Designing a nanobody against a bacterial cold shock domain

A phenylalanine on a strand of the target, a bacterial cold shock domain-containing protein, offers a binder a flat aromatic surface, with more phenylalanines and several arginines nearby. All structures and binding effects described here are inferred by computation, not observed.

Target sequence: MQGTIQSIRAERGFGFIRDSEGGDVFFHRSALANPDTFNTLEVGMVVEFEPESGPKGARAAKITVIP

Starting nanobody: DVQLVESGGGVVQPGGSLRLSCVASGYYFGVYTMGWYRQAPGKEREKVAHITDEGRTDYADSAKGRFTISRDESKNTVYLQMNSLRPEDTAAYYCRAENPYLGRYYWGQGTLVTVSS

Backbone model:
């Protein structure tokens, strides 16, 4: 699934993706293939991700930035 | 989609207590600021209480000392414990979710509280 980074809270290690249906999807830095690249994310970047359900609600998994 | 469902409203005598619940679904509950608002007939909707994702609370002056907002992350639920109820607390009570990182708000459908003898 593709979406666009909408917001990033760097000091807390999370952000939100707007998916192709206009929904807002939470992601944590641990969902990146390389979590150390979290600090290089910018609002407006296009990403590919897998939506998943968890005990705390829906979130993005396996996030890859699309150049 | 974000959905908020309130419950726990009803009719109670002055001095009584009620506990409102708001169950949230369709979003990651743990990052939202949650709140309770109320609207009496013929009046504007007003803030009652907020609780941030970090647990910081804020109350309207009319609620301080009588009402307590809390959240249970394991149940995706926010509560309003209302004690020492007065007739002027009679209103429809609404749950609101705020995503402070996107500036978006979501409202529940409301639950009615009536305080009368």
């Amino acid at each position: 699934m593709q979406g666009t980074i909408q917001s990033i809270r760097a000091e807390r290690g999370f952000g939100f993706i707007r998916d192709s249906e206009g929904g807002d999807v939470f992601f944590h830095r641990s969902a990146l293939a390389n979590p150390d690249t979290f600090n290089t994310l910018e609002v407006g970047m296009v990403v590919e991700f897998e939506p998943e359900s968890g005990p705390k609600g829906a979130r993005a998994a396996k996030i890859t930035v699309i150049p | 989609d974000v959905q908020l469902v309130e419950s726990g409203g009803g009719v109670v005598q002055p001095g009584g207590s009620l506990r409102l619940s708001c169950v949230a679904s369709g979003y990651y509950f743990g990052v939202y600021t949650m709140g309770w608002y109320r609207q009496a007939p013929g009046k504007e909707r007003e803030k009652v209480a907020h609780i941030t994702d970090e647990g910081r609370t804020d109350y309207a002056d009319s609620a301080k000392g009588r009402f307590t907002i809390s959240r249970d992350e394991s149940k995706n639920t926010v509560y309003l414990q209302m004690n020492s109820l007065r007739p002027e607390d009679t209103a429809a009570y609404y749950c609101r979710a705020e995503n402070p990182y996107l500036g978006r708000y979501y409202w529940g459908q409301g639950t009615l509280v009536t305080v009368s003898s």

Numbering runs sequentially along each chain, without an antibody scheme. That phenylalanine is the target's F16. Each round changes the binder, starting from the working design, the best one so far.

Q: Binder Y28, in CDR1, rests against target F26, K56 and G57. What happens to predicted affinity with Y28L?

A: It falls, and no reliable pose emerges. Leucine probably cannot cover this patch as a broad ring does. The starting sequence remains the working design.

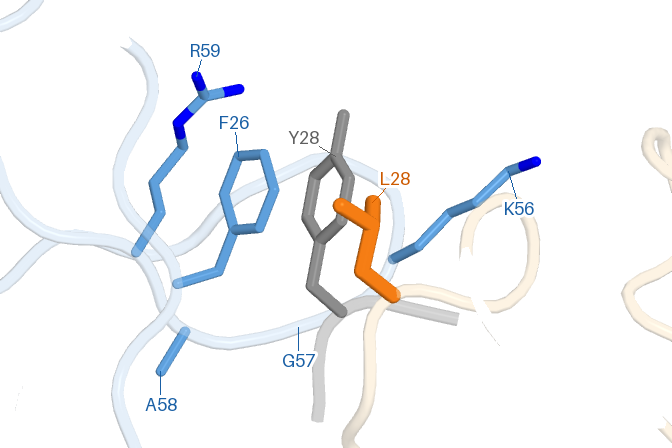
Y28L beside target F26, K56 and G57, with the old side chain gray, the new one orange and target residues blue. The close-ups each come from a single predicted structure, whose polar contacts are dashed; some don't hold up in repeat predictions, and the text doesn't count them.

Q: Binder N99, in CDR3, touches target F16. Assume N99D were introduced. Is binding predicted to drop?

A: Yes, and the model cannot place the binder with confidence. Aspartate keeps asparagine's shape, so the likely cost is a negative charge pressed against a nonpolar ring. N99 stays.

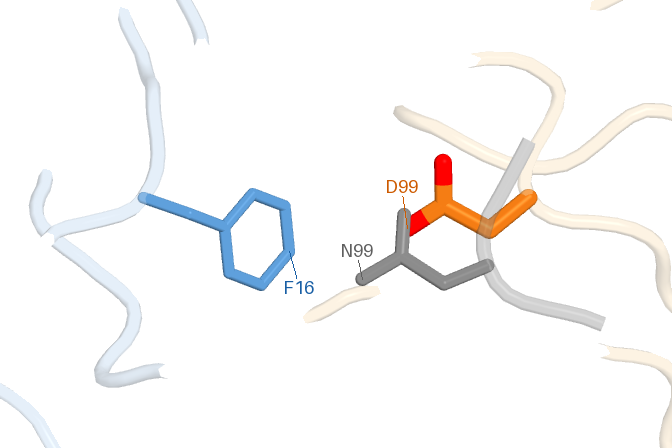
N99D beside target F16.

Q: Binder Y28 lies on the F26 patch, while R104, in CDR3, forms a salt bridge with target D24 close to the like-charged R18. Does Y28H/R104Y bind more tightly or more loosely than the working design?

A: More loosely, by prediction, with no dependable pose. A smaller ring or the loss of the charge partner for D24 could be responsible. Neither change is kept.

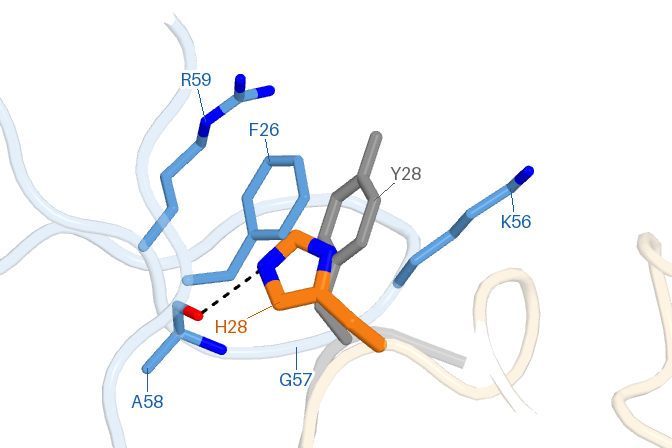
Y28H beside target F26, K56 and G57.

Q: Binder Y27, in CDR1, only grazes target K56 and G57. Would Y27Q be a step backward?

A: No, a predicted step forward. Q27 hydrogen bonds to the backbone of target D24. Binder Y28 also gains a backbone hydrogen bond with target A58, and binder Y32 reaches F16. Trading an underused ring for a flexible polar side chain may help the loop settle. Y27Q joins the working design.

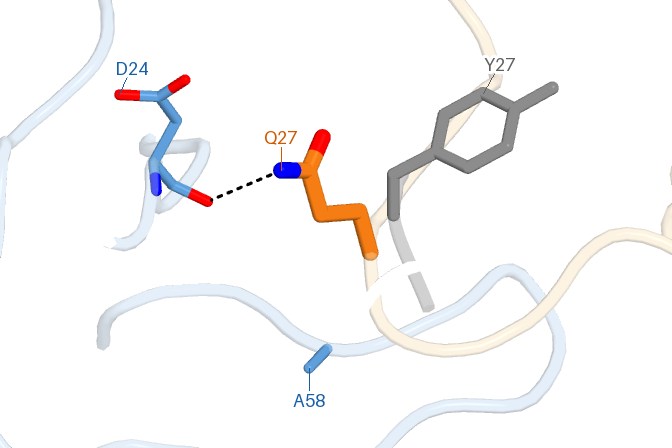
Y27Q with target D24 and A58.

Q: Binder N99 touches F16. Y101, also in CDR3, lies against target R9, F14 and F16 and hydrogen bonds to R12 and, through its backbone, S7. What happens to affinity with N99Y/Y101E?

A: Predicted affinity rises sharply. Y99 sits against S7, R9 and F16 and hydrogen bonds to S7, while E101 forms a salt bridge with R9. Binder D53 now pairs with R9 too, and the L102 backbone bonds to target R18, although Y28 gives up its bond to A58. The loop appears to divide the work, with a ring for F16 and an acid for the arginine. Both changes are carried forward.

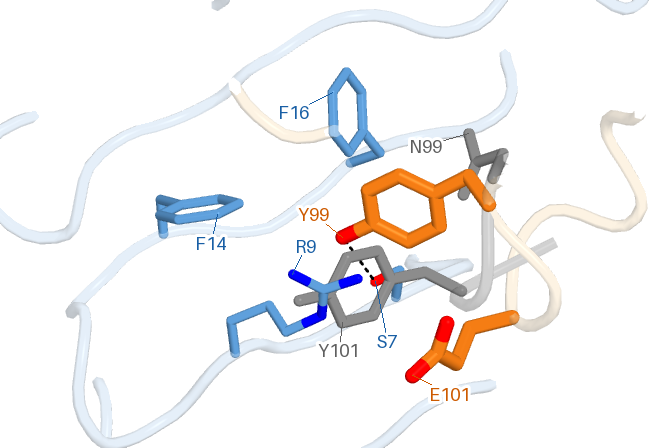
N99Y/Y101E with target S7, R9, F14 and F16, the old binder laid onto the new pose.

Q: Binder D53, in CDR2, makes salt bridges with target R9 and R12. Assume D53V were introduced. Is binding predicted to drop?

A: Yes, steeply, and the pose becomes uncertain. Valine offers the arginines neither charge nor hydrogen bonds, which probably explains the loss. D53 stays.

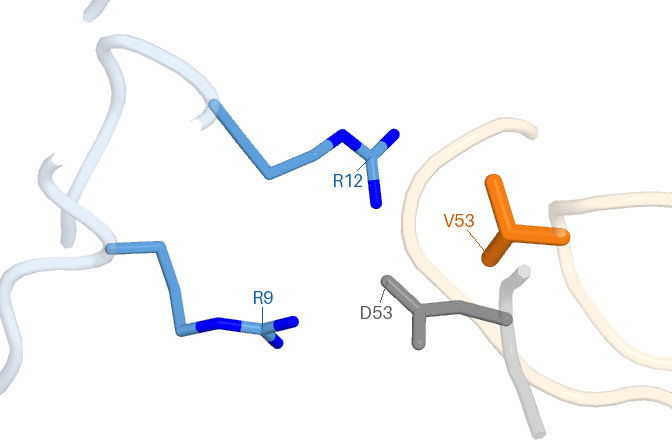
D53V beside target R9 and R12.

Q: Binder V31, in CDR1, touches target F14 and F16. L102, in CDR3, contacts Q6, S7, F16 and D24 and bonds to R18 through its backbone. Does V31I/L102P bind more tightly or more loosely?

A: Far more loosely in the prediction, with no trustworthy pose. Proline restricts the backbone and lacks an amide hydrogen, while isoleucine may crowd the phenylalanines. Their effects cannot be separated, and both are discarded.

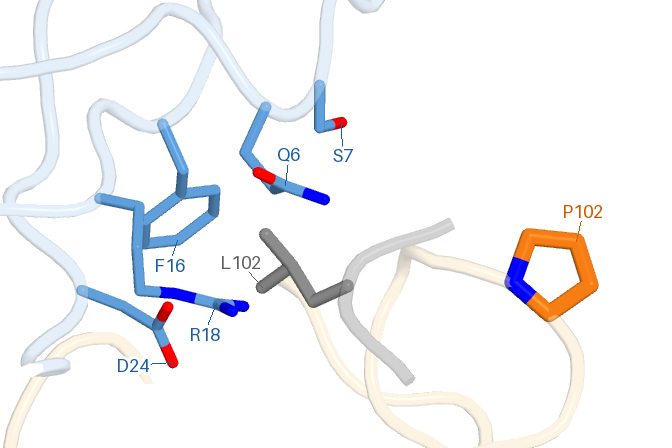
L102P with target Q6, S7, F16, R18 and D24, the variant laid onto the earlier pose.

Q: Binder V31 lies against F14 and F16, and Y99 contacts S7, R9 and F16. Would V31T/Y99N be a step backward?

A: Yes, predicted binding worsens greatly. T31 touches F14 and F26, and N99 retains only F16. E101 moves against R9, F14 and F16, while the D53 bridge to R9 and the L102 bond to R18 disappear. Losing the tyrosine may unsettle CDR3, though this round alone cannot clear threonine. The working design stands.

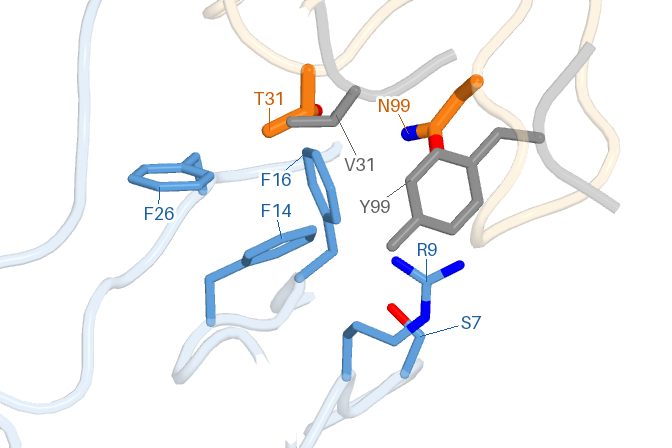
V31T/Y99N with target S7, R9, F14, F16 and F26.

Q: Binder Y28 now covers F16, F26, K56 and G57, with a backbone hydrogen bond to K56. L102 spans Q6, S7, F16 and D24 and bonds to R18. What happens to affinity with Y28F/L102M?

A: Predicted affinity falls a long way. F28 loses F16 and the K56 bond. M102 touches the same residues as leucine but loses the R18 bond, and binder R104 lets go of the target's G22 backbone. Even conservative swaps seem able to shift the loops out of hydrogen bonding position. Neither is adopted.

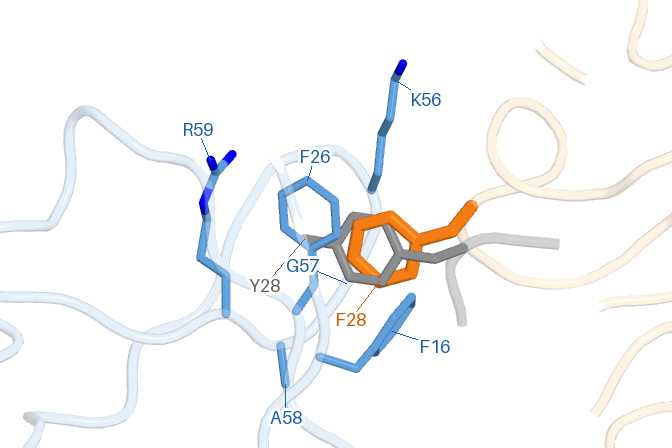
Y28F beside target F16, F26, K56 and G57.

Q: Binder Y28 covers the patch from F16 to G57, and R104 holds target D24 and the G22 backbone. Assume Y28K/R104L were introduced. Is binding predicted to drop?

A: Yes, by a wide margin, and no convincing pose is found. Lysine replaces a ring with a positive charge near target K56, and leucine cannot pair with D24. Either could hurt, and both are dropped.

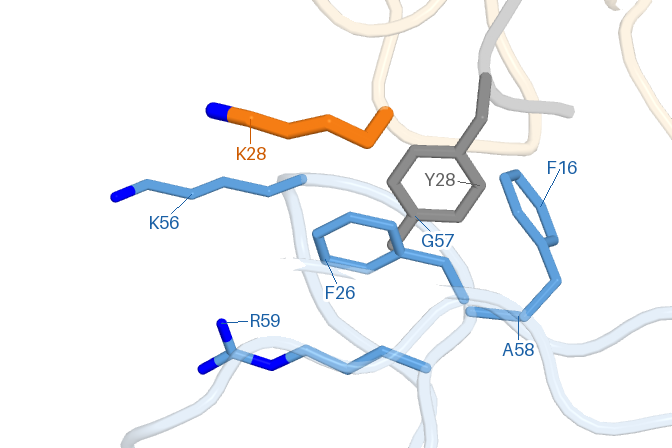
Y28K beside target F16, F26, K56 and G57.

Q: Binder D53 pairs with R9 and R12, and R104 with D24. Does D53Y/R104Y bind more tightly or more loosely?

A: Much more loosely, according to the model. Y53 leans on both arginines and hydrogen bonds to target E11, and Y104 hydrogen bonds to D24. Binder L102 loses Q6 and R18, despite some added CDR1 contacts. Neutral contacts appear to be poor substitutes for these salt bridges. The working design is unchanged.

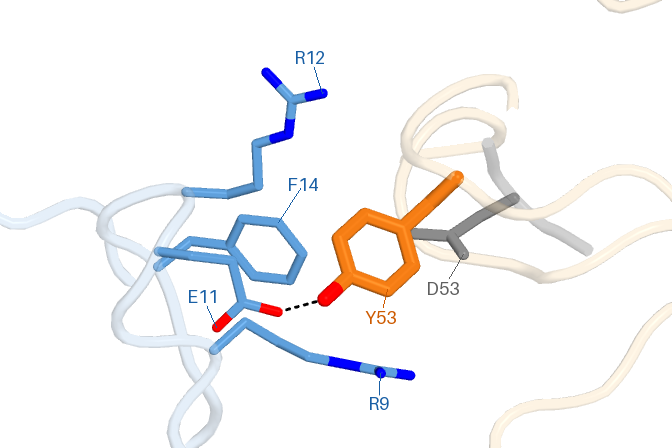
D53Y with target R9, E11 and R12.

Q: Binder Y28 rests on F16, F26, K56 and G57, and V31 on F14 and F16. Would Y28W/V31T be a step backward?

A: No, predicted binding improves. W28 keeps those contacts and the K56 backbone bond, and hydrogen bonds to the A58 backbone. T31 touches the same rings as valine. Tryptophan's broad face and ring NH plausibly suit this patch, but neither change is tested alone. Both are kept. Threonine is evidently tolerated, which points to Y99N as the likelier cause of the earlier loss.

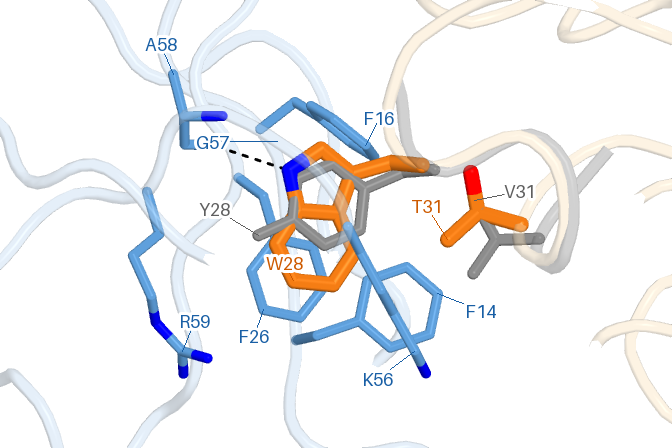
Y28W/V31T with target F14, F16, F26, K56, G57 and A58.

Q: Binder D53 still bridges to R9 and R12, and R104 holds D24 and G22 while lying near R18. What happens to affinity with D53Y/R104E?

A: Predicted affinity drops heavily, and the binder has no assured placement. Glutamate might suit R18 but would face the negative D24, and tyrosine again removes the arginines' acidic partner. Neither change survives.

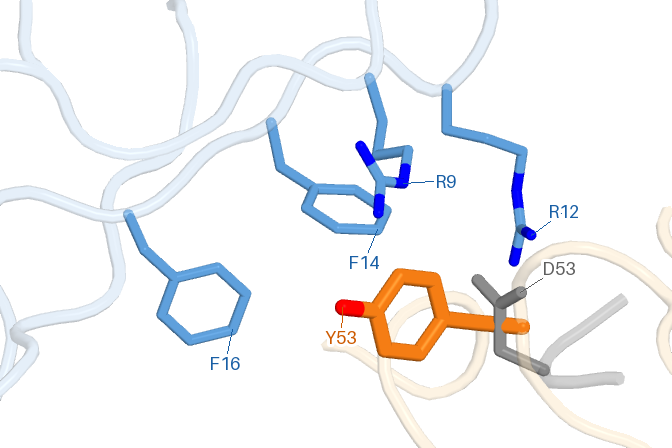
D53Y beside target R9, R12, F14 and F16.

Q: Binder E101 forms a salt bridge with target R9. Assume E101R were introduced. Is binding predicted to drop?

A: Yes, severely, leaving no credible pose. The reversal probably turns attraction to R9 into repulsion. E101 stays.

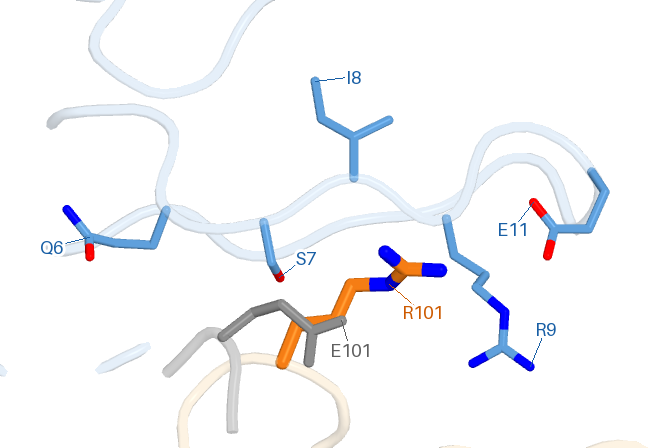
E101R with target S7, R9 and E11.

Q: Binder F29, in CDR1, has no lasting contact with the target. Does F29L bind more tightly or more loosely?

A: More tightly, by prediction. L29 makes no consistent contact either, so the interface does not explain the gain; an effect on loop shape is only a guess. F29L enters the working design.

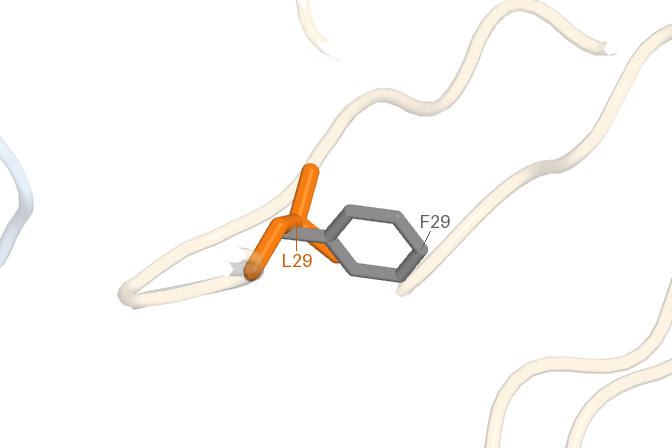
F29L, with no target residue close enough to be drawn.

Q: Binder Y99 contacts S7, R9 and F16, and R104 holds D24 and G22. Would Y99R/R104P be a step backward?

A: Yes, a large one in the prediction, and the binder adopts a different pose. R99 takes over the old role of R104, bonding to D24 and G22 near R18, while P104 makes no stable contact. This suggests that the D24 site attracts an arginine, but filling it from position 99 sacrifices the ring on F16. Both changes are set aside.

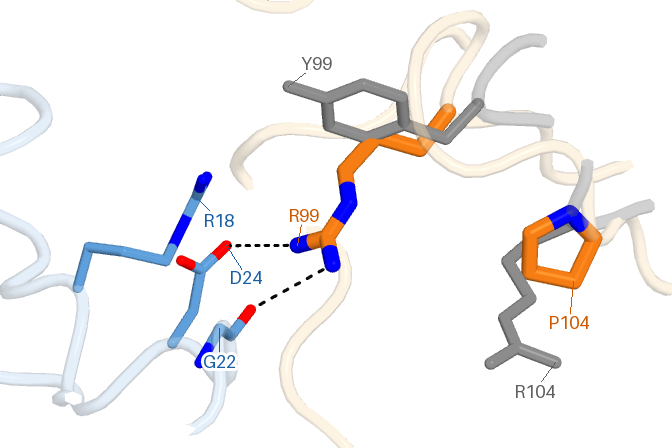
Y99R/R104P with target R18, G22 and D24, the old binder laid onto the new pose.

The best design overall carries Y27Q/Y28W/F29L/V31T/N99Y/Y101E. It is predicted to bind far better than the start, with a confidently modelled interface.

Final sequence: DVQLVESGGGVVQPGGSLRLSCVASGQWLGTYTMGWYRQAPGKEREKVAHITDEGRTDYADSAKGRFTISRDESKNTVYLQMNSLRPEDTAAYYCRAEYPELGRYYWGQGTLVTVSS

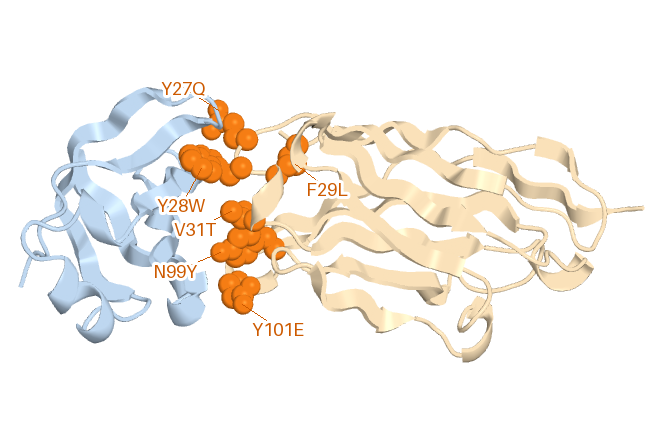
The final complex, with the target pale blue, the binder pale orange and side chains that differ from the start as orange spheres.

The predictions favor covering the target's aromatic surface with a large, hydrogen bonding ring at binder position 28, tyrosine at 99, a compact residue at 31 and leucine at 102. Around it they favor matched charges: acids at 53 and 101 for target R9 and R12, and arginine at 104 for target D24. Glutamine at 27, which ends up bonding to the target's A58 backbone, and leucine at 29 are also preferred.

They disfavor a nonaromatic residue at 28, a charge at 99, a positive residue at 101 and loss of the acid at 53. Replacing R104 or L102, including with proline, also fares poorly, though those changes are only ever tested alongside others.